N-(5'-phosphoribosyl)anthranilate isomerase from Flavobacteriaceae poses a problem in polar recognition. The site consists mostly of loops, rich in charged side chains and exposed backbone. Water already satisfies such groups, so a binder must pay for displacing it with well-placed partners of its own.

The target sequence is: MKLKVCGMKYNPEEVAQLQPDYLGFIFWTPSSRFYDSDSIADVPKNIKKVGVFVDASIEGVFEKIETYELDGVQLHGNESPEFCRTLKEEFIPFRAQSRKKIATNSKEVSTAPDLTKLEIIKVFSIKNDFDFSVLSKYENVCDYFLFDTKGRLPGGNGYIFDWNILTDYPSTKPYFLSGGIGLDEVNSLRSFLDSPASKMCYAIDVNSKFESEPGLKKIQQLKEFKKLLSNNFQLKSDNS

The starting binder, a 112-residue nanobody, is: EVQLVESGGGLVQAGGSLRLSCVASGIDDSLDFMAWYRQPPGNERDWVATIEDDGIRYADSVKGRFTVSRDNAKNTLYLQMNSLEPEDTATYYCWDEDDQIWGQGTLVTVSS

Structure prediction before any mutation:
């Protein structure tokens, strides 16, 4: 099981010390967690950097990938299967063109482009029901799904999402589980992860439940979360 | 089934104030992310303000003049608009991220 911590803004370096597998940086101006620093500094290369976008242009996405050296993109808006396909197919030519412009100084020693694969994550919001048939159009144009679980009981009825809706997940594509996950959800999350419903759950994505304010992560609470789920964050192939 | 209904628009003199409301109905969950947008006549829809669970953010053009708030018990989002300028003339829309839906809009006209 992988861990992603999204909404990096004020303390990404401190979060990186916890060795998550992914850090998420939001590039959507309306967000209170909008990442507006000129660079992403002091993040080890073993941690993947994911840019989060909402209905951005292809050009805008590529600009952020290049500026921040992103390893992946999370498409959190109404991006079509065609948008995802275009992003996937145009990334390699875009990367090669950018490196050609750098090499115009003639003294560059590299003779081959660095063709780093871009991970594409498409987000779907899940409430009390979800039509999983919509996923079929995205199967070949993204690497992961992310399920942003938002369905809660109304008003004072409780706010515990029932992840058992994912029992009906019809695909073999790995997904991120997201949406309101904090320390209070650990018992429910552990039950889900021990169930067949989590068969294709690749990663847990956390954000606001671990903050003192938007973009400022509570390091000790994240550390406790990892500790309480330490068995679930072990991969079967990882015997170290 | 989910609907957003804006109200409180109207004609106001420059320097005046209005309070807009957006009532959400048919919702079974909390409103985690809501926003106000506006569409000036003949122009594209522009972002105005966002309210998240614990975060509030404003476009530079309205910062200090507009205040967003919500009442979760009433499923209502508010936009308090002060020191209105003729450039604030627009149809104002609320938007809900969870359902990715828009309201029908409420017209605000600021006369000089």
């Amino acid at each position: 099981m992988k861990l992603k911590v999204c909404g990096m803004k004020y303390n990404p370096e401190e979060v990186a010390q916890l060795q998550p597998d992914y850090l998420g940086f939001i590039f959507w101006t309306p967000s209170s967690r909008f990442y507006d620093s000129d660079s992403i500094a002091d993040v080890p290369k073993n941690i993947k950097k994911v840019g989060v976008f909402v209905d951005a242009s292809i050009e805008g996405v590529f600009e952020k990938i290049e500026t921040y050296e992103l390893d992946g993109v999370q498409l959190h808006g109404n991006e079509s299967p065609e948008f995802c396909r275009t992003l996937k197919e145009e990334f390699i030519p875009f990367r090669a063109q950018s490196r050609k412009k750098i090499a115009t100084n003639s003294k560059e020693v590299s003779t081959a482009p660095d063709l780093t694969k871009l991970e594409i994550i498409k987000v779907f919001s899940i409430k009390n029901d979800f039509d999983f048939s919509v996923l079929s159009k995205y199967e070949n144009v993204c690497d992961y799904f992310l399920f942003d679980t938002k369905g809660r009981l109304p008003g004072g009825n409780g706010y515990i999402f029932d992840w058992n809706i994912l029992t009906d997940y019809p695909s073999t594509k790995p997904y991120f589980l997201s949406g309101g996950i904090g320390l209070d959800e650990v018992n429910s999350l552990r039950s889900f992860l021990d169930s067949p419903a989590s068969k294709m759950c690749y990663a847990i994505d956390v954000n606001s439940k671990f903050e003192s304010e938007p973009g400022l992560k509570k390091i000790q609470q994240l550390k406790e979360f990892k500790k309480l789920l330490s068995n679930n964050f072990q991969l079967k192939s990882d015997n170290s | 089934e989910v609907q957003l209904v804006e109200s409180g628009g109207g004609l106001v003199q420059a320097g005046g104030s209005l309070r807009l409301s957006c009532v959400a109905s048919g919702i079974d969950d909390s409103l985690d992310f809501m926003a106000w947008y506006r569409q000036p006549p003949g122009n594209e829809r522009d972002w105005v303000a966002t309210i998240e669970d614990d975060g509030i953010r404003y476009a530079d053009s309205v910062k200090g003049r507009f205040t967003v708030s919500r009442d979760n018990a009433k499923n209502t989002l508010y936009l308090q608009m002060n020191s209105l300028e003729p450039e604030d003339t627009a149809t104002y829309y609320c938007w809900d991220e969870d359902d990715q839906i828009w309201g029908q809009g409420t017209l605000v006209t600021v006369s000089s």

All structures and outcomes here are computed predictions, and none is measured. Numbering runs sequentially along each chain, without an antibody scheme. Each round mutates the parent, meaning the best binder so far.

## Round 1: p.Asp29Tyr and p.Glu97Gln

In CDR1, Asp29 forms a salt bridge with target Lys127. In CDR3, Glu97 pairs with target Lys150 but lies near target Asp148. Together, p.Asp29Tyr and p.Glu97Gln yield a binder predicted to grip more firmly, and both are kept.

Tyr29 rests against target Lys127 and Gln97 against target Trp28, while binder Asp28 and Asp32 gain salt bridges. Relief of charge repulsion may help, but neither mutation can be credited alone.

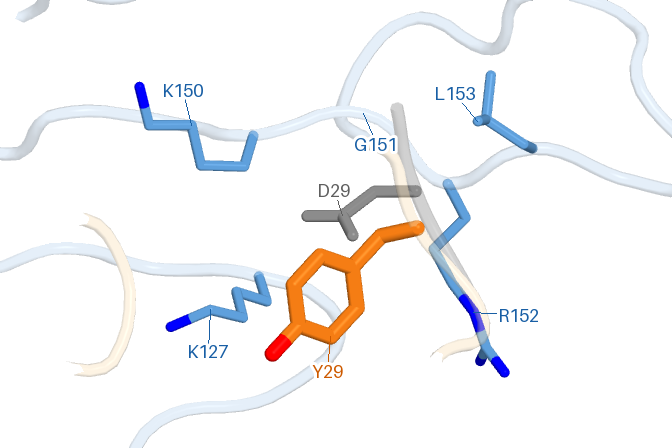
The p.Asp29Tyr site, with the old side chain gray, the new one orange, and target residues including Lys127 and Lys150 blue. Only one of the repeated predictions is pictured each time, with dashes for its possible hydrogen bonds; the text follows the consensus of the predictions, so the two can differ.

## Round 2: p.Asp99Gln

Asp99 in CDR3 pairs with target Lys127. The prediction for p.Asp99Gln reads: probably a worse binder, so the parent stays.

Gln99 finds no lasting partner. Binder Asp98 takes up the salt bridge, apparently without making good the charge lost at position 99.

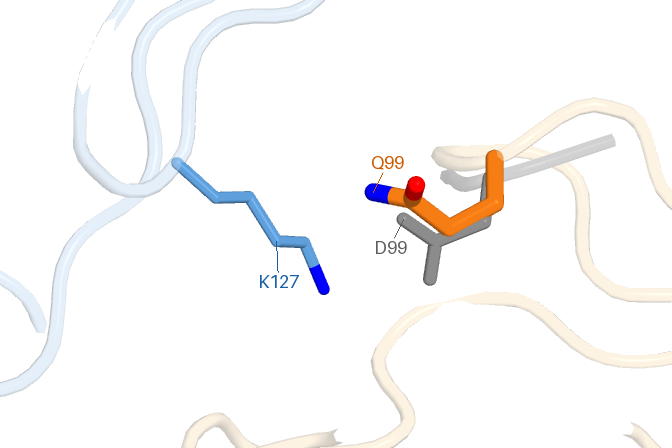
The p.Asp99Gln site beside target Lys127.

## Round 3: p.Glu52Leu

Glu52 in CDR2 hydrogen-bonds to the backbone and side chain of target Ser32 and pairs with target Arg33. Variant p.Glu52Leu shows a large loss in predicted affinity and is dropped.

No reliable bound arrangement emerges. Leucine can make none of those polar bonds, suggesting that they anchor the interface.

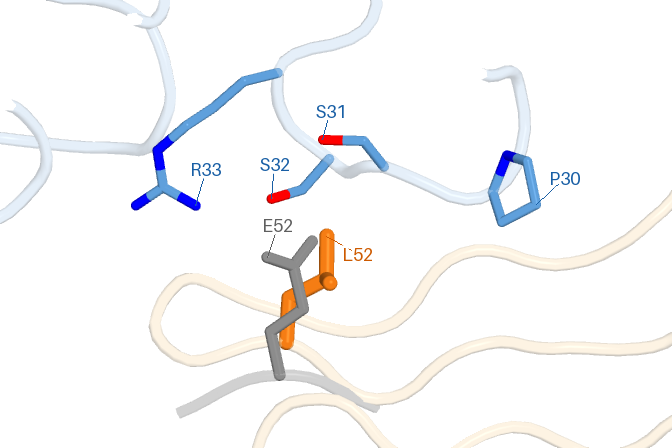
Mutation p.Glu52Leu overlaid on the parent's pose, near target Ser32 and Arg33.

## Round 4: p.Gln100Lys

Gln100 in CDR3 hydrogen-bonds to the backbone of target Gly77 and Asn78. The computed binding verdict on p.Gln100Lys: improved, and the mutation is carried forward.

Lys100 lies along target His76, Gly77 and Asn78, bonds to Asn78 through its own backbone, and hydrogen-bonds to target Ser125. Its reach probably matters, since no salt bridge appears.

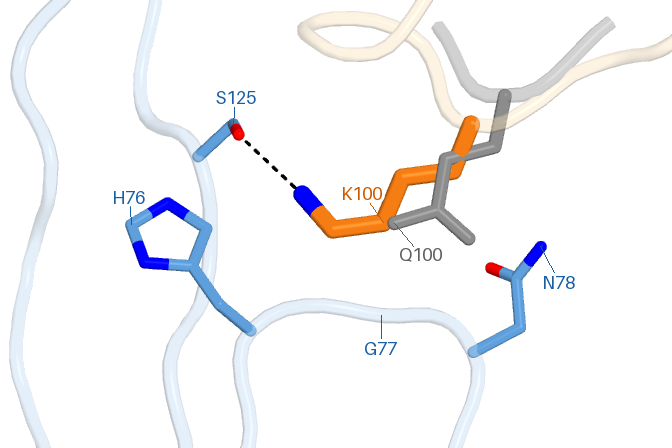
The p.Gln100Lys site with target His76, Gly77, Asn78 and Ser125.

## Round 5: p.Ser30Val

Ser30 in CDR1 has no consistent target contact. With p.Ser30Val installed, the design is expected to be a superior binder, and it becomes the parent.

Val30 nestles against target Arg152 and Pro154 and forms a backbone-to-backbone hydrogen bond with Arg152. A compact, branched side chain may both add nonpolar contact and steady the loop.

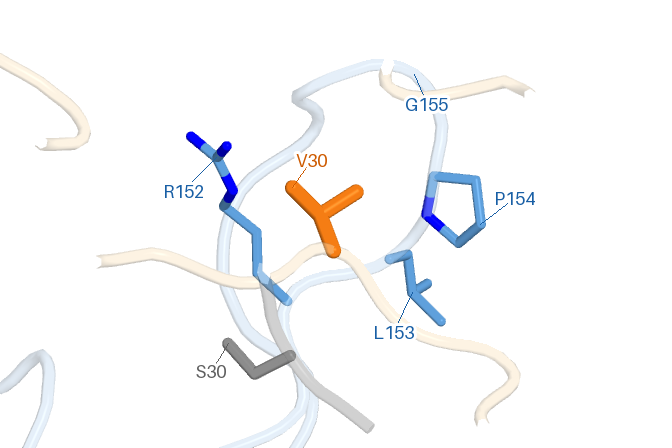
Mutation p.Ser30Val near target Arg152 and Pro154, with the old binder overlaid on the new pose.

## Round 6: p.Arg57Asn

Arg57 in CDR2 hydrogen-bonds to the backbone of target Thr29 and Ser31 and leans on target Ser31 and Ser32. Mutation p.Arg57Asn yields a binder predicted to grip less firmly, and is discarded.

Asn57 only grazes this loop, probably because it is too short to reach the carbonyls.

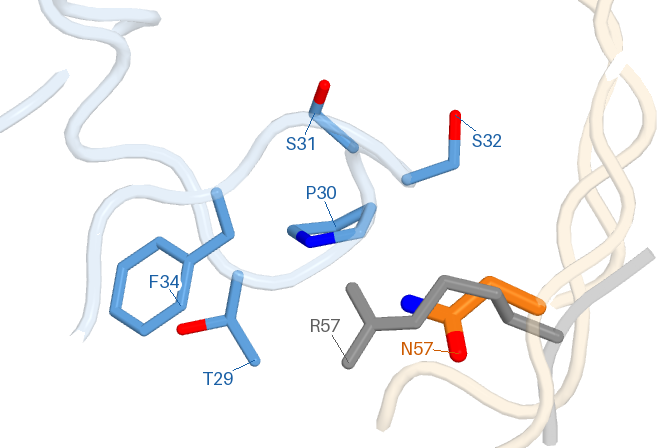
The p.Arg57Asn site with target Thr29 through Ser32.

## Round 7: p.Gly55Val and p.Arg57Lys

In CDR2, Gly55 has no regular partner, while Arg57 holds the target backbone. The prediction for p.Gly55Val with p.Arg57Lys reads: probably neutral, so the parent stands.

Lys57 preserves the bonds to target Thr29 and Ser31, and Val55 touches target Ser32 and Pro214. A long, positive donor may suffice at position 57, although the two mutations could be offsetting each other.

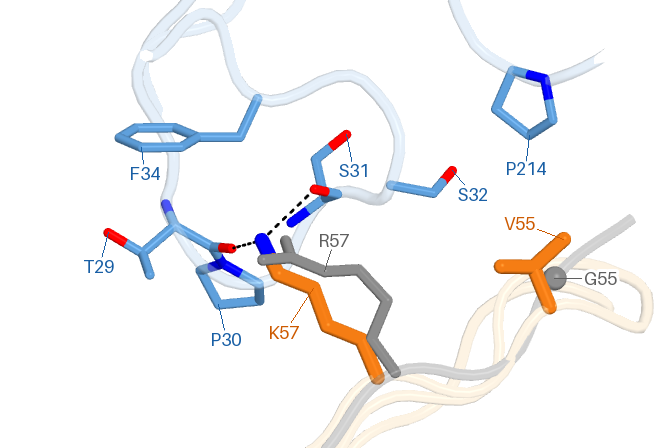
Mutations p.Gly55Val and p.Arg57Lys with target Thr29, Ser31, Ser32 and Pro214.

## Round 8: p.Thr50Leu

Thr50 in CDR2 hydrogen-bonds to the backbone of target Pro30. Variant p.Thr50Leu shows a steep fall in computed affinity and is rejected.

The binder cannot be placed with confidence. Loss of the hydroxyl, added bulk, or both could be responsible.

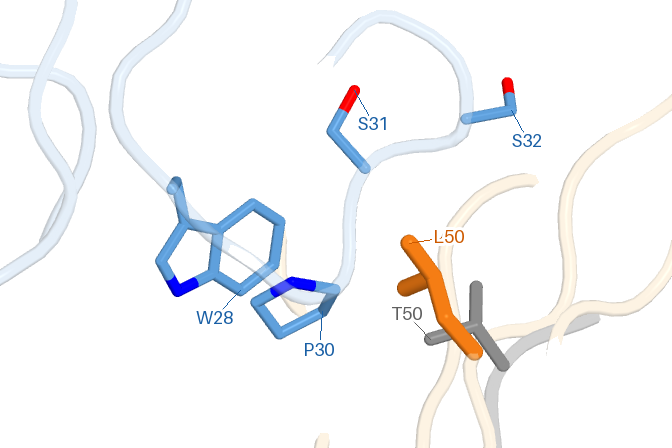
Mutation p.Thr50Leu overlaid on the parent's pose, near target Trp28 and Pro30.

## Round 9: p.Glu52Tyr and p.Trp95His

Binder Glu52 holds target Ser32 and Arg33, and Trp95 in CDR3 sits against target Trp28. The predicted binding verdict on p.Glu52Tyr with p.Trp95His: greatly worsened, and neither is kept.

No convincing pose results. Losing the carboxylate could be enough, as round 3 suggests, so the effect of His95 remains unknown.

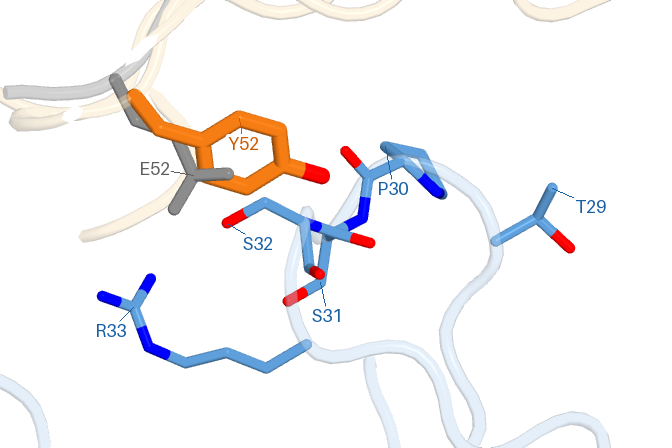
Mutation p.Glu52Tyr overlaid on the parent's pose, near target Ser32 and Arg33.

## Round 10: p.Asp99Asn

Binder Asp99 still pairs with target Lys127. With p.Asp99Asn installed, the design is expected to be a far inferior binder, and is set aside.

Asn99 keeps a similar shape and hydrogen-bonds to that lysine. Both amides tried here lose ground, which points to the negative charge. The contacts do not explain why this loss is the larger.

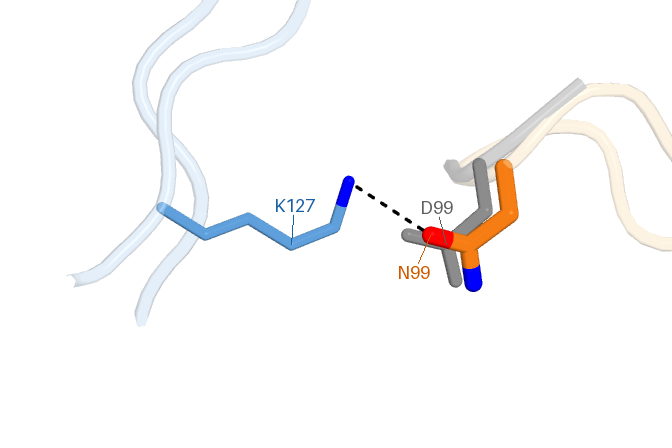
The p.Asp99Asn site beside target Lys127.

## Round 11: p.Asp28Thr

Asp28 in CDR1 now only brushes target Asn128 and Pro154. Mutation p.Asp28Thr yields a binder predicted to grip about as firmly, and the parent is retained.

Thr28 just skims target Leu153 and Pro154, so this position seems peripheral.

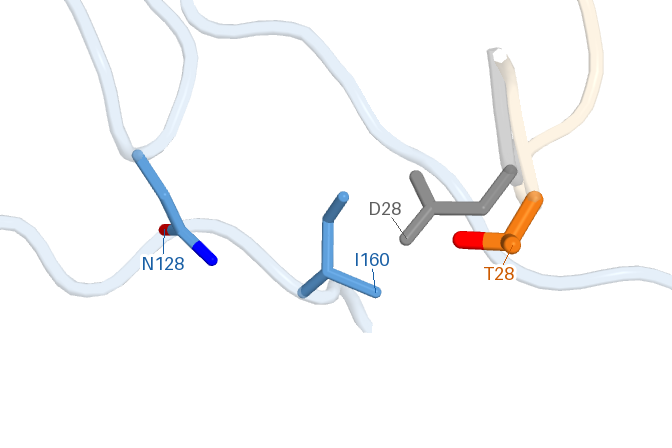
The p.Asp28Thr site with target Asn128 and Ile160.

## Round 12: p.Thr50Tyr and p.Glu52Tyr

Binder Thr50 bonds to target Pro30, and binder Glu52 to target Ser32 and Arg33. The prediction for p.Thr50Tyr with p.Glu52Tyr reads: probably a much worse binder. Both are dropped.

The pose is again uncertain. Tyrosine offers a hydroxyl, but its bulky ring presumably cannot reproduce the original bonding geometry.

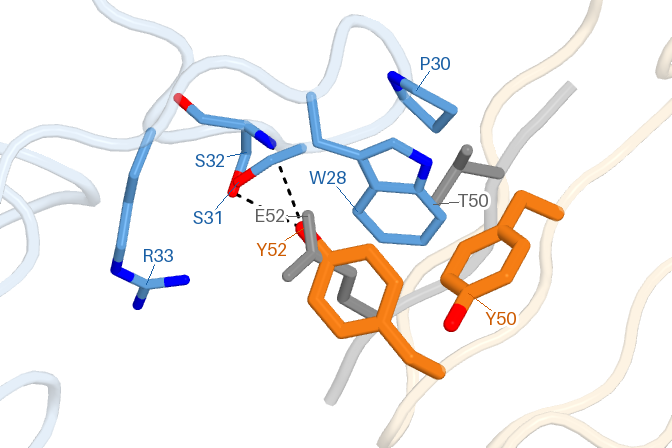
Mutations p.Thr50Tyr and p.Glu52Tyr with target Pro30, Ser32 and Arg33.

## Round 13: p.Asp98His

Asp98 in CDR3 pairs with target Lys150, and its backbone bonds to target Ser125. Variant p.Asp98His shows a loss in modelled affinity and is not kept.

His98 retains the backbone bond and adds hydrogen bonds to the main chain of target Thr149 and Lys150. These apparently fail to repay the lost salt bridge. Binder Tyr29 also slips off target Lys127.

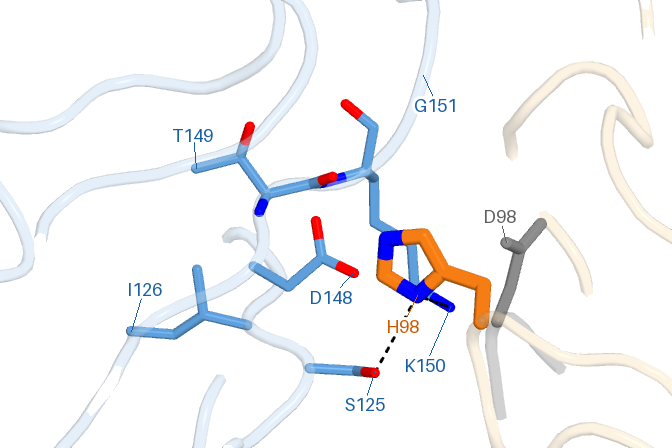
The p.Asp98His site with target Ser125, Thr149 and Lys150.

## Round 14: p.Asp28Leu and p.Asp54Ile

Binder Asp28 hardly meets the target, while Asp54 in CDR2 pairs with target Arg33 close to target Glu211. The computed binding verdict on p.Asp28Leu with p.Asp54Ile: worsened, so the parent stays.

Leu28 remains marginal, Ile54 contacts target Glu213 and Pro214, and binder Asp53 takes over the salt bridge. Round 11 makes position 54 the likelier cause, but neither mutation is isolated.

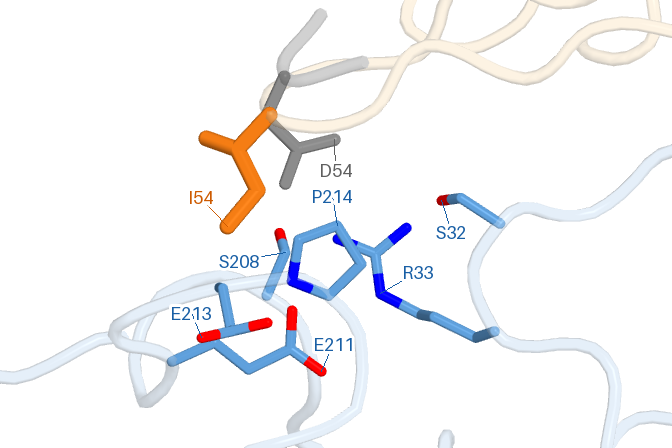
The p.Asp54Ile site with target Arg33, Glu211, Glu213 and Pro214.

## Round 15: p.Asp53Ile

Asp53 in CDR2 forms a salt bridge with target Arg152. With p.Asp53Ile installed, the design is expected to be a roughly equivalent binder, and the parent is unchanged.

Ile53 makes no persistent contact. The bridge seems dispensable, perhaps because binder Asp32 also pairs with that arginine.

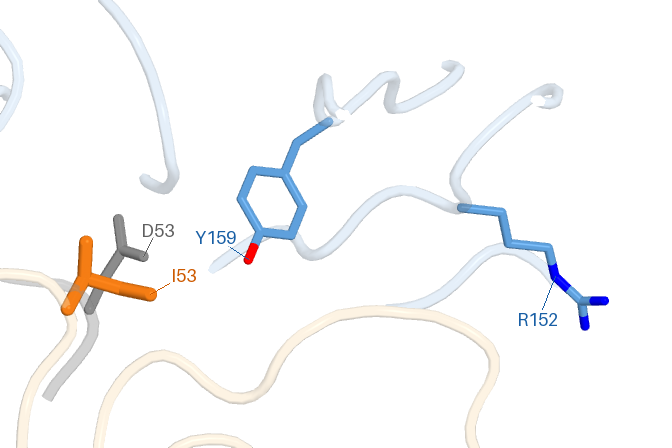
The p.Asp53Ile site with target Arg152 and Tyr159.

## Round 16: p.Val30Ile and p.Gln97Asn

Binder Val30 fits against target Arg152 and Pro154, while binder Gln97 touches target Trp28 and bonds to the backbone of target His76. Together, p.Val30Ile and p.Gln97Asn yield a binder predicted to grip less firmly, and are discarded.

Ile30 scarcely reaches the arginine, and Asn97 keeps the tryptophan contact but loses its hydrogen bond. Each differs from the old residue by one methylene, so exact size probably matters at one or both positions.

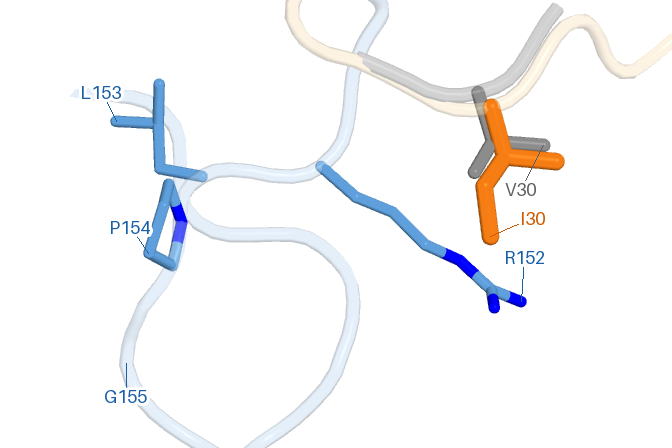
The p.Val30Ile site with target Arg152 and Pro154.

## Round 17: p.Asp53Gly and p.Lys100Gln

Binder Asp53 pairs with target Arg152, and binder Lys100 spans target His76 through Asn78 and Ser125. The prediction for p.Asp53Gly with p.Lys100Gln reads: probably a far worse binder. Neither is kept.

Gly53 has no stable partner, and Gln100 contacts only target Gly77 and Asn78. Binder Asp32 and Asp54 also lose their salt bridges. Rounds 4 and 15 implicate the loss of lysine, though glycine may additionally loosen CDR2.

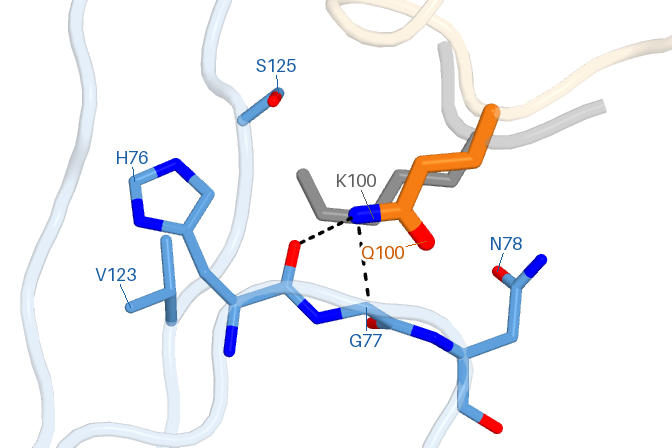
The p.Lys100Gln site with target His76, Gly77, Asn78 and Ser125.

## What the predictions favor

The best design is that of round 5, carrying p.Asp29Tyr, p.Ser30Val, p.Glu97Gln and p.Gln100Lys. It is predicted to bind far better than the start, with moderate confidence in its interface.

Its sequence is: EVQLVESGGGLVQAGGSLRLSCVASGIDYVLDFMAWYRQPPGNERDWVATIEDDGIRYADSVKGRFTVSRDNAKNTLYLQMNSLEPEDTATYYCWDQDDKIWGQGTLVTVSS

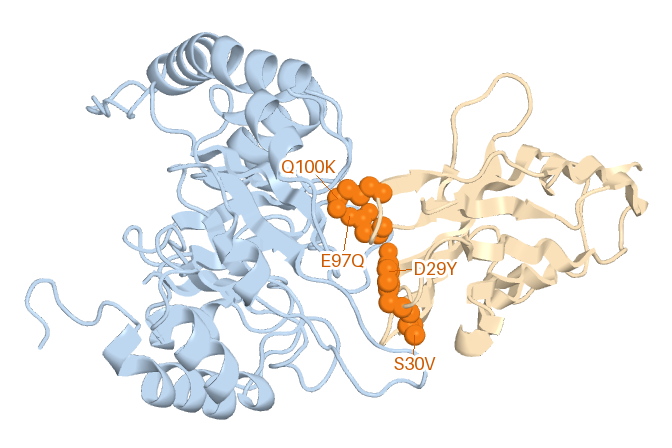
The final complex, with the target pale blue, the binder pale orange and the mutated side chains as orange spheres.

Against the target loop from Trp28 to Arg33, the predictions favor a small hydroxyl at binder position 50, glutamate at 52 and a long, positive donor at 57. Binder Phe33, Trp47 and Trp95 supply aromatic packing, though none is tested alone.

Toward target Lys150 and Lys127, they favor aspartates at binder positions 98 and 99. They also favor binder Lys100 reaching target Ser125, a compact binder Val30 beside target Pro154, and binder Tyr29 and Gln97 as a pair.

Binder positions 28 and 53 appear more tolerant. The changes to avoid are bulky or nonpolar residues at 50 and 52, a short side chain at 57, and loss of the negative charge at 98 or 99, even in exchange for new hydrogen bonds.